Designing a nanobody against a cyclic nucleotide-binding domain

How can a binder cover nonpolar side chains while also satisfying the charges around them? That is the problem at this site on a cyclic nucleotide-binding domain-containing protein from Nitrospirota, where valine, leucine and aromatic rings lie among basic and acidic residues. Every structure and binding effect described here is computed, not measured.

The target sequence: MRRIAVKETYKDGQVIFKESSYGEGTYVILSGKVHIVKKVKNVDLVIATLEKGDYFGEMSYLDRQPRSASAVAVGDVQCGLLDKNFLEDEINKTSEEFKLILTTLVERLRQTTSQLVSLTAENHILRK

The starting nanobody: QVQLVESGGGSVQAGGSLRLSCVASGDIFSYYIMGWFRQAPGKEREGVAALTVRTGKTYYADSVKGRFTVSLDNAKNTVYLQMNSLKPEDTALYYCAATRKPSIFPLEPDLMHYWGQGTQVTVSA

Co-folded model of the target and the binder:
Amino acid sequence: MRRIAVKETYKDGQVIFKESSYGEGTYVILSGKVHIVKKVKNVDLVIATLEKGDYFGEMSYLDRQPRSASAVAVGDVQCGLLDKNFLEDEINKTSEEFKLILTTLVERLRQTTSQLVSLTAENHILRK
Amino acid sequence: QVQLVESGGGSVQAGGSLRLSCVASGDIFSYYIMGWFRQAPGKEREGVAALTVRTGKTYYADSVKGRFTVSLDNAKNTVYLQMNSLKPEDTALYYCAATRKPSIFPLEPDLMHYWGQGTQVTVSA
Repeated sequence: MRRIAVKETYKDGQVIFKESSYGEGTYVILSGKVHIVKKVKNVDLVIATLEKGDYFGEMSYLDRQPRSASAVAVGDVQCGLLDKNFLEDEINKTSEEFKLILTTLVERLRQTTSQLVSLTAENHILRK
Repeated sequence: QVQLVESGGGSVQAGGSLRLSCVASGDIFSYYIMGWFRQAPGKEREGVAALTVRTGKTYYADSVKGRFTVSLDNAKNTVYLQMNSLKPEDTALYYCAATRKPSIFPLEPDLMHYWGQGTQVTVSA
């Protein structure tokens, strides 16, 4: 069973997907690094730096909401786009009750991330 | 420093058997996935057989299911590949590889972080 549908390459600074865009692709980093970035007012905050073997984009796949952050290549990056049939097959092995637990956790993670970003942006302004 | 050292390669006639060994430096339980990969002349490197170290769950490429068995000997820090019913198509340079990162892609070469030097397996008709 194929688990990676396609391999994609990105150059330094290239945006893999943008915050608030629609898309459910889930990626794994095969080489290079990716910044997860949220914009608050005039400030782009790097909220995570991901490397080979890390996954991203999974929250939009799980809860079917827009991208919570932008994913931006740091240097030359190769990613694998996960095969949707493979992901759906794996998720469908779980109960509806477990899927509800997962969706609840994703929702709480979005809320916590939003709170952290707001506090970080506030501290950035106060540190002048 | 991580070292993976393969042995057990060689020449065998079709229908024969070989057992490959991979001795890992350090604590084998520090790895999440260990496995066997191969590259035939003119082809891309491909996953053959792998296991999740802590659970022992195994994964096989369709082309080797029923013929190859991957196993782990914790006491010897060694992963084995038992290859039975060998075919000329199994001729390749066989690599031991590993990652310490959790992964749902146990047979994906691009996600392995550590590689051995390879051991040649040649299967004659």

Numbering runs sequentially along each chain, with no antibody scheme. Mutated positions belong to the binder and lie in its CDR3 loop unless noted; the residues they contact belong to the target. Each round is compared with the working design, the best so far.

Q: Round 1 changes K to Y at position 101 and P to W at 106. K101 forms a salt bridge with D54 and rests against K52 and G53, while P106 grazes R3. Is it true that predicted binding would be unaffected?

A: No, it drops sharply, and both mutations are discarded. The variant has no reliable placement on the target. Tyrosine cannot supply the charge that pairs with D54, a plausible cause, though the bulky tryptophan may contribute.

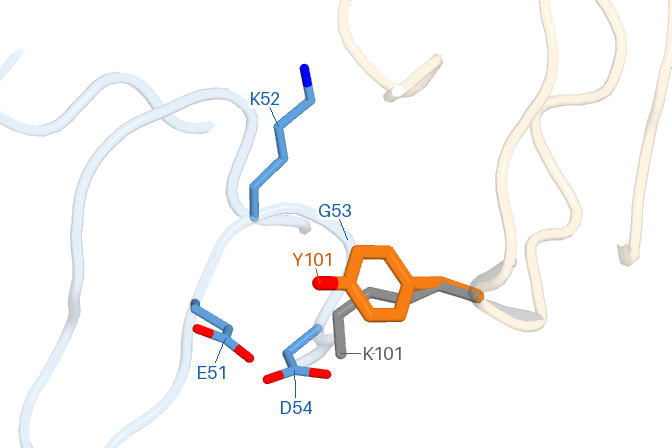
K to Y at 101, overlaid on the earlier pose near target E51, K52, G53 and D54, with the old side chain gray, the new orange and the target blue. Only one of the repeated predictions is pictured each time, with dashes for its possible hydrogen bonds; some don't hold up in repeat predictions, and the text doesn't count them.

Q: Round 2 changes Y to R at position 59, in CDR2, and L to S at 111. Y59 brushes R3, and L111 lies against V28 and L30. What is the expected binding outcome?

A: Probably much diminished binding, so neither is kept. The modelled position is uncertain. Small, polar serine may leave V28 and L30 uncovered, and arginine could repel R3.

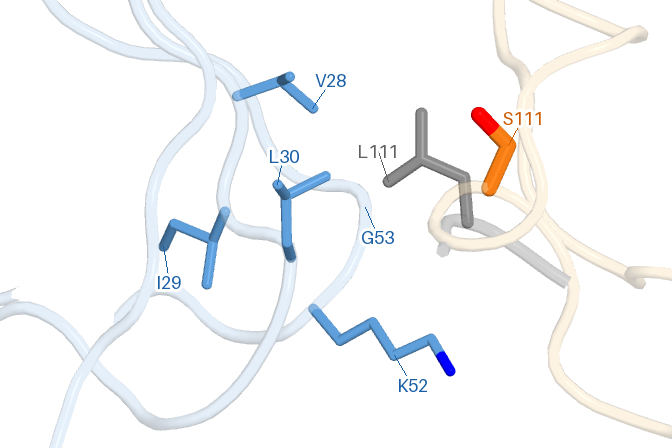
L to S at 111, overlaid on the earlier pose near target V28 and L30.

Q: Round 3 changes S to W at position 103, I to E at 104 and F to W at 105. S103 skims Y55. I104 contacts Y55 and F86, with backbone hydrogen bonds to R3 and Y55. F105 sits against R3, I4, V28, Y55 and L82. Is this variant predicted to bind more tightly?

A: No, far less tightly, and it is set aside. No dependable complex emerges. Glutamate may suit its aromatic neighbors poorly, and the tryptophans could crowd the loop.

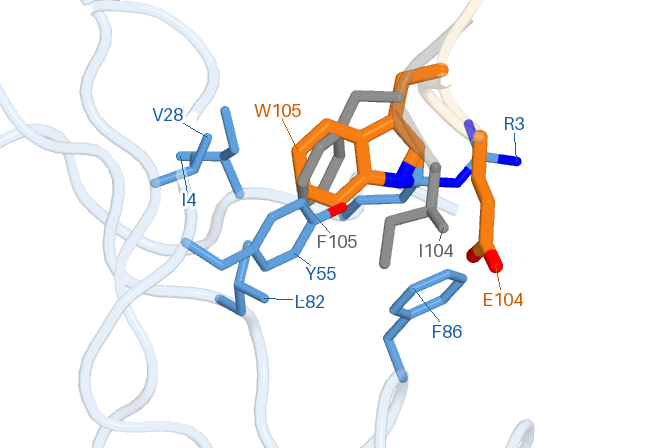
I to E at 104 and F to W at 105, with target R3, I4, V28, Y55, L82 and F86.

Q: Round 4 changes P to L at position 106, which grazes R3, and L to I at 111, which covers V28 and L30. In which direction does predicted affinity shift?

A: Steeply downward, so the working design stands. The binder's placement is unresolved. Both new side chains are nonpolar, which suggests that shape matters: isoleucine branches closer to the backbone than leucine, and losing proline may loosen the loop.

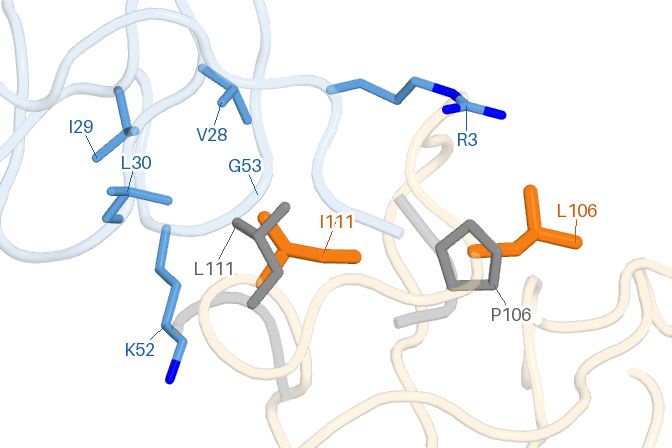
P to L at 106 and L to I at 111, with target R3, V28 and L30.

Q: Round 5 changes Y to I at position 59 in CDR2, P to M at 102 and F to Y at 105. Y59 brushes R3, P102 lightly meets G53 and Y55, and F105 occupies the patch around V28 and L82. Any predicted binding benefit?

A: None; the set is a large liability and is dropped. No trustworthy contacts remain to explain it. Tyrosine's hydroxyl may lack a partner, or the loop may need its proline.

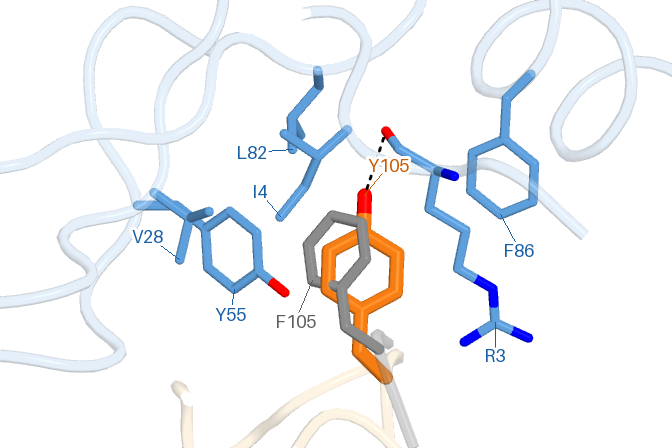
F to Y at 105, with target R3, I4, V28, Y55, L82 and F86.

Q: Round 6 changes D to Q at position 110 and H to F at 113. D110 forms a salt bridge with K7 and touches L30, while H113 leans on K52. Is the variant expected to bind worse than the working design?

A: No, it is predicted to bind better, and both mutations carry forward. Q110 hydrogen-bonds to K7 and Q78, still touches L30, and adds a backbone hydrogen bond to K52. F113 stays against K52, and the binder's K101 gains a hydrogen bond to that residue's backbone. Glutamine's longer amide can both donate and accept hydrogen bonds, while phenylalanine may suit lysine's hydrocarbon stem. Either mutation could account for the gain.

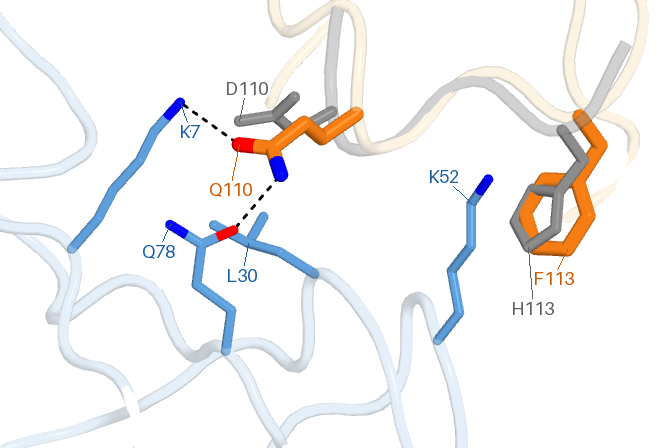
D to Q at 110 and H to F at 113, with target K7, L30, K52 and Q78.

Q: Round 7 changes F to E at position 105, E to A at 108 and M to I at 112. F105 covers the V28 patch, E108 touches I4 and pairs with K7, and M112's backbone hydrogen-bonds to K52. Would these leave predicted binding unaffected?

A: No, it falls greatly, and none is retained. The model finds no convincing arrangement. Putting a charge on a largely nonpolar patch while removing K7's acidic partner is probably costly.

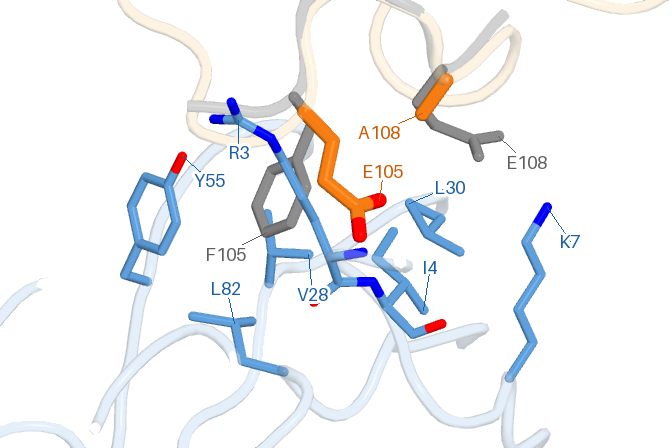
F to E at 105 and E to A at 108, overlaid on the earlier pose near target I4, K7, V28 and L82.

Q: Round 8 changes F to W at position 105, L to I at 111 and F to L at 113. The old residues rest on the V28 patch, on V28 and L30, and on K52, respectively. What binding outcome is expected?

A: Probably far weaker binding, without a settled position, so the working design stays. Tryptophan at 105 and isoleucine at 111 have each appeared in an earlier loss, hinting at poor fit, but neither is tested alone.

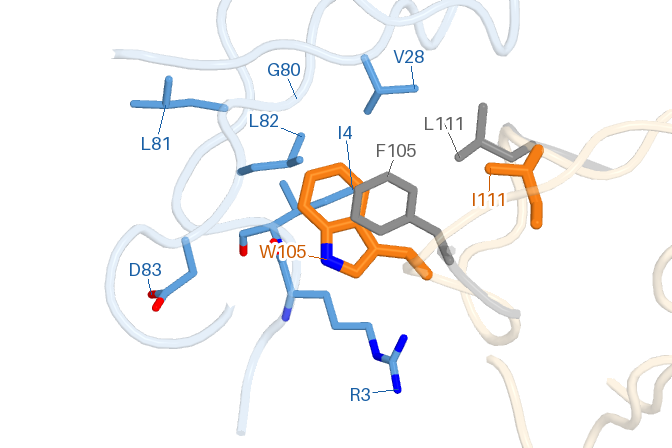
F to W at 105 and L to I at 111, overlaid on the earlier pose near target R3, I4, V28 and L82.

Q: Round 9 changes K to R at position 101, F to L at 105 and L to F at 111. K101 engages K52, G53 and D54, while F105 and L111 both reach V28. Does the model have this variant binding more tightly?

A: No, predicted binding is much looser, and the variant is rejected. Its placement is doubtful. Charge and nonpolar character are preserved, so the broader arginine tip or altered packing may be responsible.

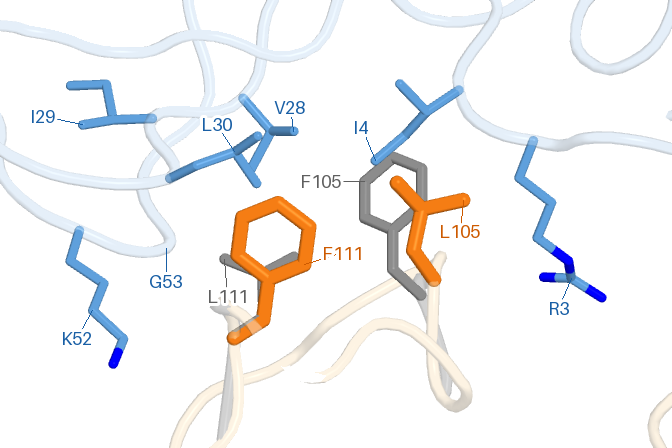
F to L at 105 and L to F at 111, overlaid on the earlier pose near target R3, I4, V28 and L30.

Q: Round 10 changes S to G at position 103, which skims Y55, and L to P at 111, which covers V28 and L30. Which way is affinity predicted to move?

A: Far downward, and neither mutation stays. No firm binding geometry appears. Glycine adds flexibility, while proline restricts the backbone and lacks leucine's reach; either could disturb the loop.

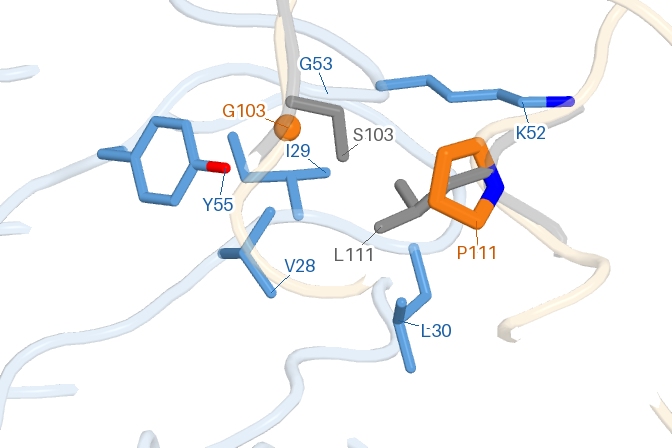
S to G at 103 and L to P at 111, overlaid on the earlier pose near target V28, L30 and Y55.

Q: Round 11 changes F to Y at position 105 and Q to I at 110. F105 lies on the V28 patch, and Q110 touches L30 and hydrogen-bonds to K7, Q78 and K52. Is any binding benefit expected?

A: None; the pair is a severe predicted liability and is left behind. The complex is poorly defined. Isoleucine's side chain cannot hydrogen-bond to K7 or Q78, a likely cost, though tyrosine is again suspect.

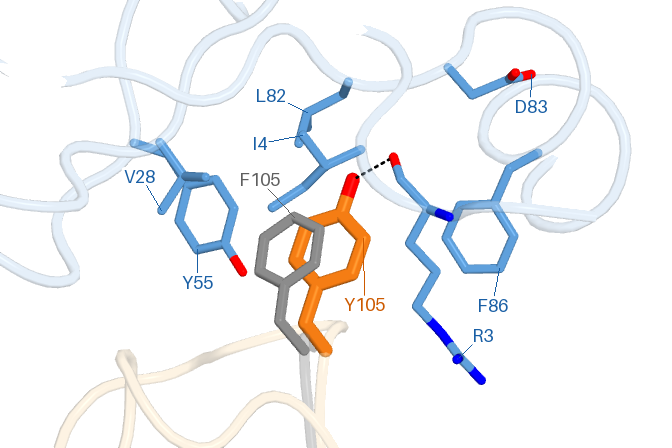
F to Y at 105, with target R3, I4, V28, Y55, L82 and F86.

Q: Round 12 changes Y to L at position 31 in CDR1, I to L at 104 and F to V at 105. Y31 has no persistent target contact, I104 meets R3, Y55 and F86, and F105 spans R3, I4, V28, Y55 and L82. Is the variant worse in predicted binding?

A: No, it is better, and all these mutations join the working design. L31 also lacks a steady contact. L104 keeps the backbone hydrogen bonds and Y55 packing but leaves F86, and V105 touches only R3 and I4. The binder's K101 gains a salt bridge with E51. Reduced packing does not explain an improvement; perhaps compact valine lets the loop settle differently, but no mutation can be credited alone.

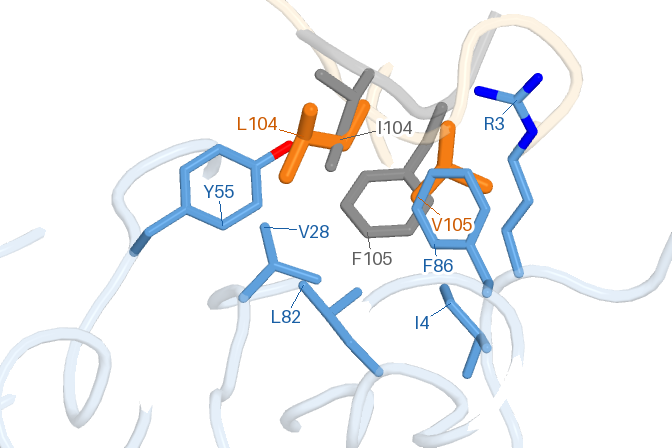
I to L at 104 and F to V at 105, with target R3, I4, V28, Y55, L82 and F86.

Q: Round 13 changes R to F at position 100, which has no lasting target contact, and E to D at 108, which touches I4 and pairs with K7. Is it true that predicted binding would be unaffected?

A: Yes, essentially, and the working design is retained. F100 makes no steady contact either. D108 keeps the K7 salt bridge but loses I4, and the binder's K101 loses its bridge to E51. This suggests that the charge at 108 matters more than its reach.

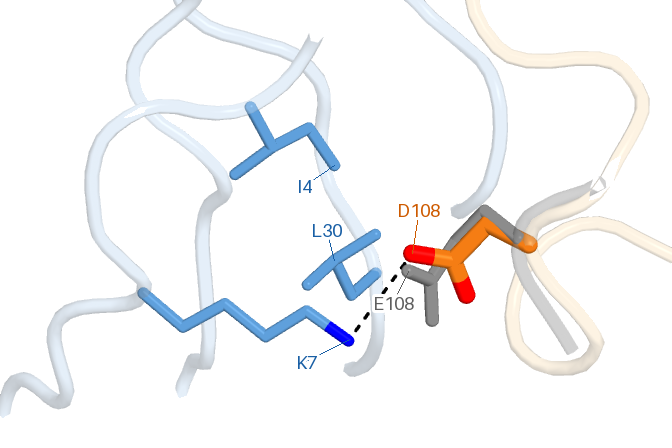
E to D at 108, with target I4, K7 and L30.

Q: Round 14 changes K to H at position 101, P to W at 102 and Q to F at 110. K101 bridges E51 and D54, P102 grazes G53 and Y55, and Q110 hydrogen-bonds to K7, Q78 and K52. What is the expected effect on binding?

A: Probably a large loss, so nothing carries forward. The binder cannot be placed with confidence. Mostly neutral histidine and nonpolar phenylalanine likely forfeit the side-chain polar contacts, and tryptophan may distort the loop.

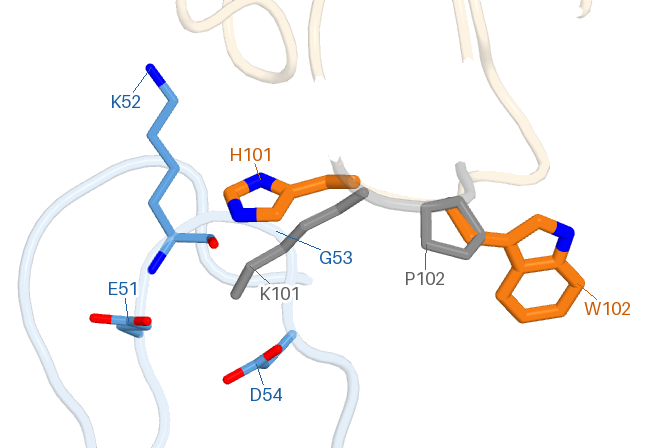
K to H at 101 and P to W at 102, overlaid on the earlier pose near target E51, K52, G53 and D54.

Q: Round 15 changes L to V at position 104, P to I at 106 and M to P at 112. L104 rests on Y55 with backbone hydrogen bonds to it and R3, P106 lies against R3, and M112's backbone bonds to K52. Is tighter binding predicted?

A: No, much weaker binding, and the mutations are discarded. No credible fit is found. Proline lacks a backbone NH and could disrupt the bond to K52, while the other changes may reshape the loop near R3.

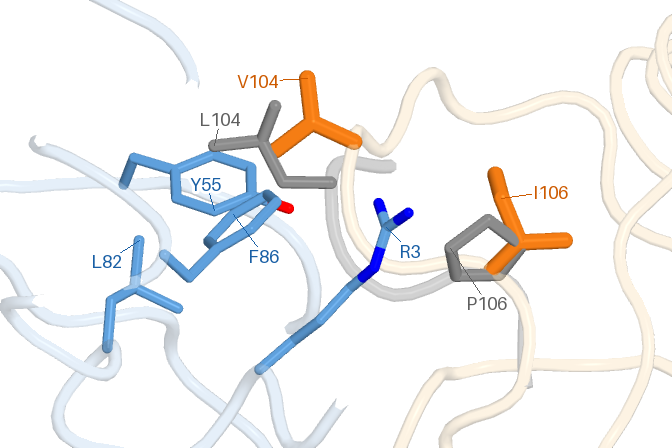
L to V at 104 and P to I at 106, overlaid on the earlier pose near target R3, Y55, L82 and F86.

The best design overall comes from round 12, carrying L31, L104, V105, Q110 and F113. It is predicted to bind far better than the start, with moderate confidence in its interface.

The final sequence: QVQLVESGGGSVQAGGSLRLSCVASGDIFSLYIMGWFRQAPGKEREGVAALTVRTGKTYYADSVKGRFTVSLDNAKNTVYLQMNSLKPEDTALYYCAATRKPSLVPLEPQLMFYWGQGTQVTVSA

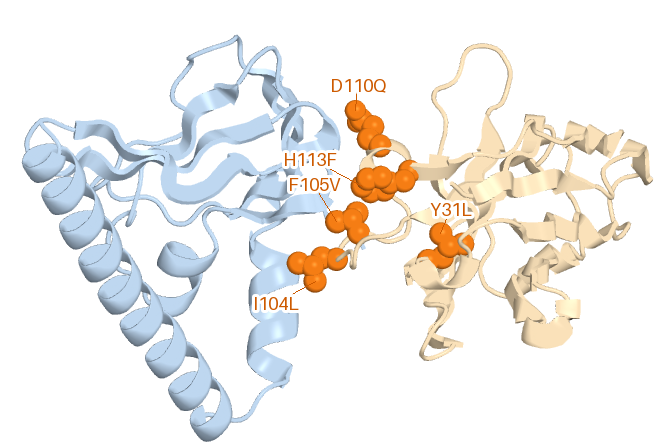
The final complex, with the target pale blue, the binder pale orange and side chains that differ from the start as orange spheres.

The predictions favor an interface carried by the binder's CDR3. They favor lysine at 101 for target E51 and D54, an acid at 108 for K7, and glutamine at 110 for K7 and Q78. Nonpolar contacts come from leucine at 104 on Y55, compact valine at 105 by R3 and I4, leucine at 111 over V28 and L30, and phenylalanine at 113 against K52. The backbone at 104, 110 and 112 should remain available for hydrogen bonding. Because every variant combines mutations, the warnings are tentative: avoid replacing K101, L111 or the prolines at 102 and 106, putting an acid or a larger ring at 105, or making 110 nonpolar.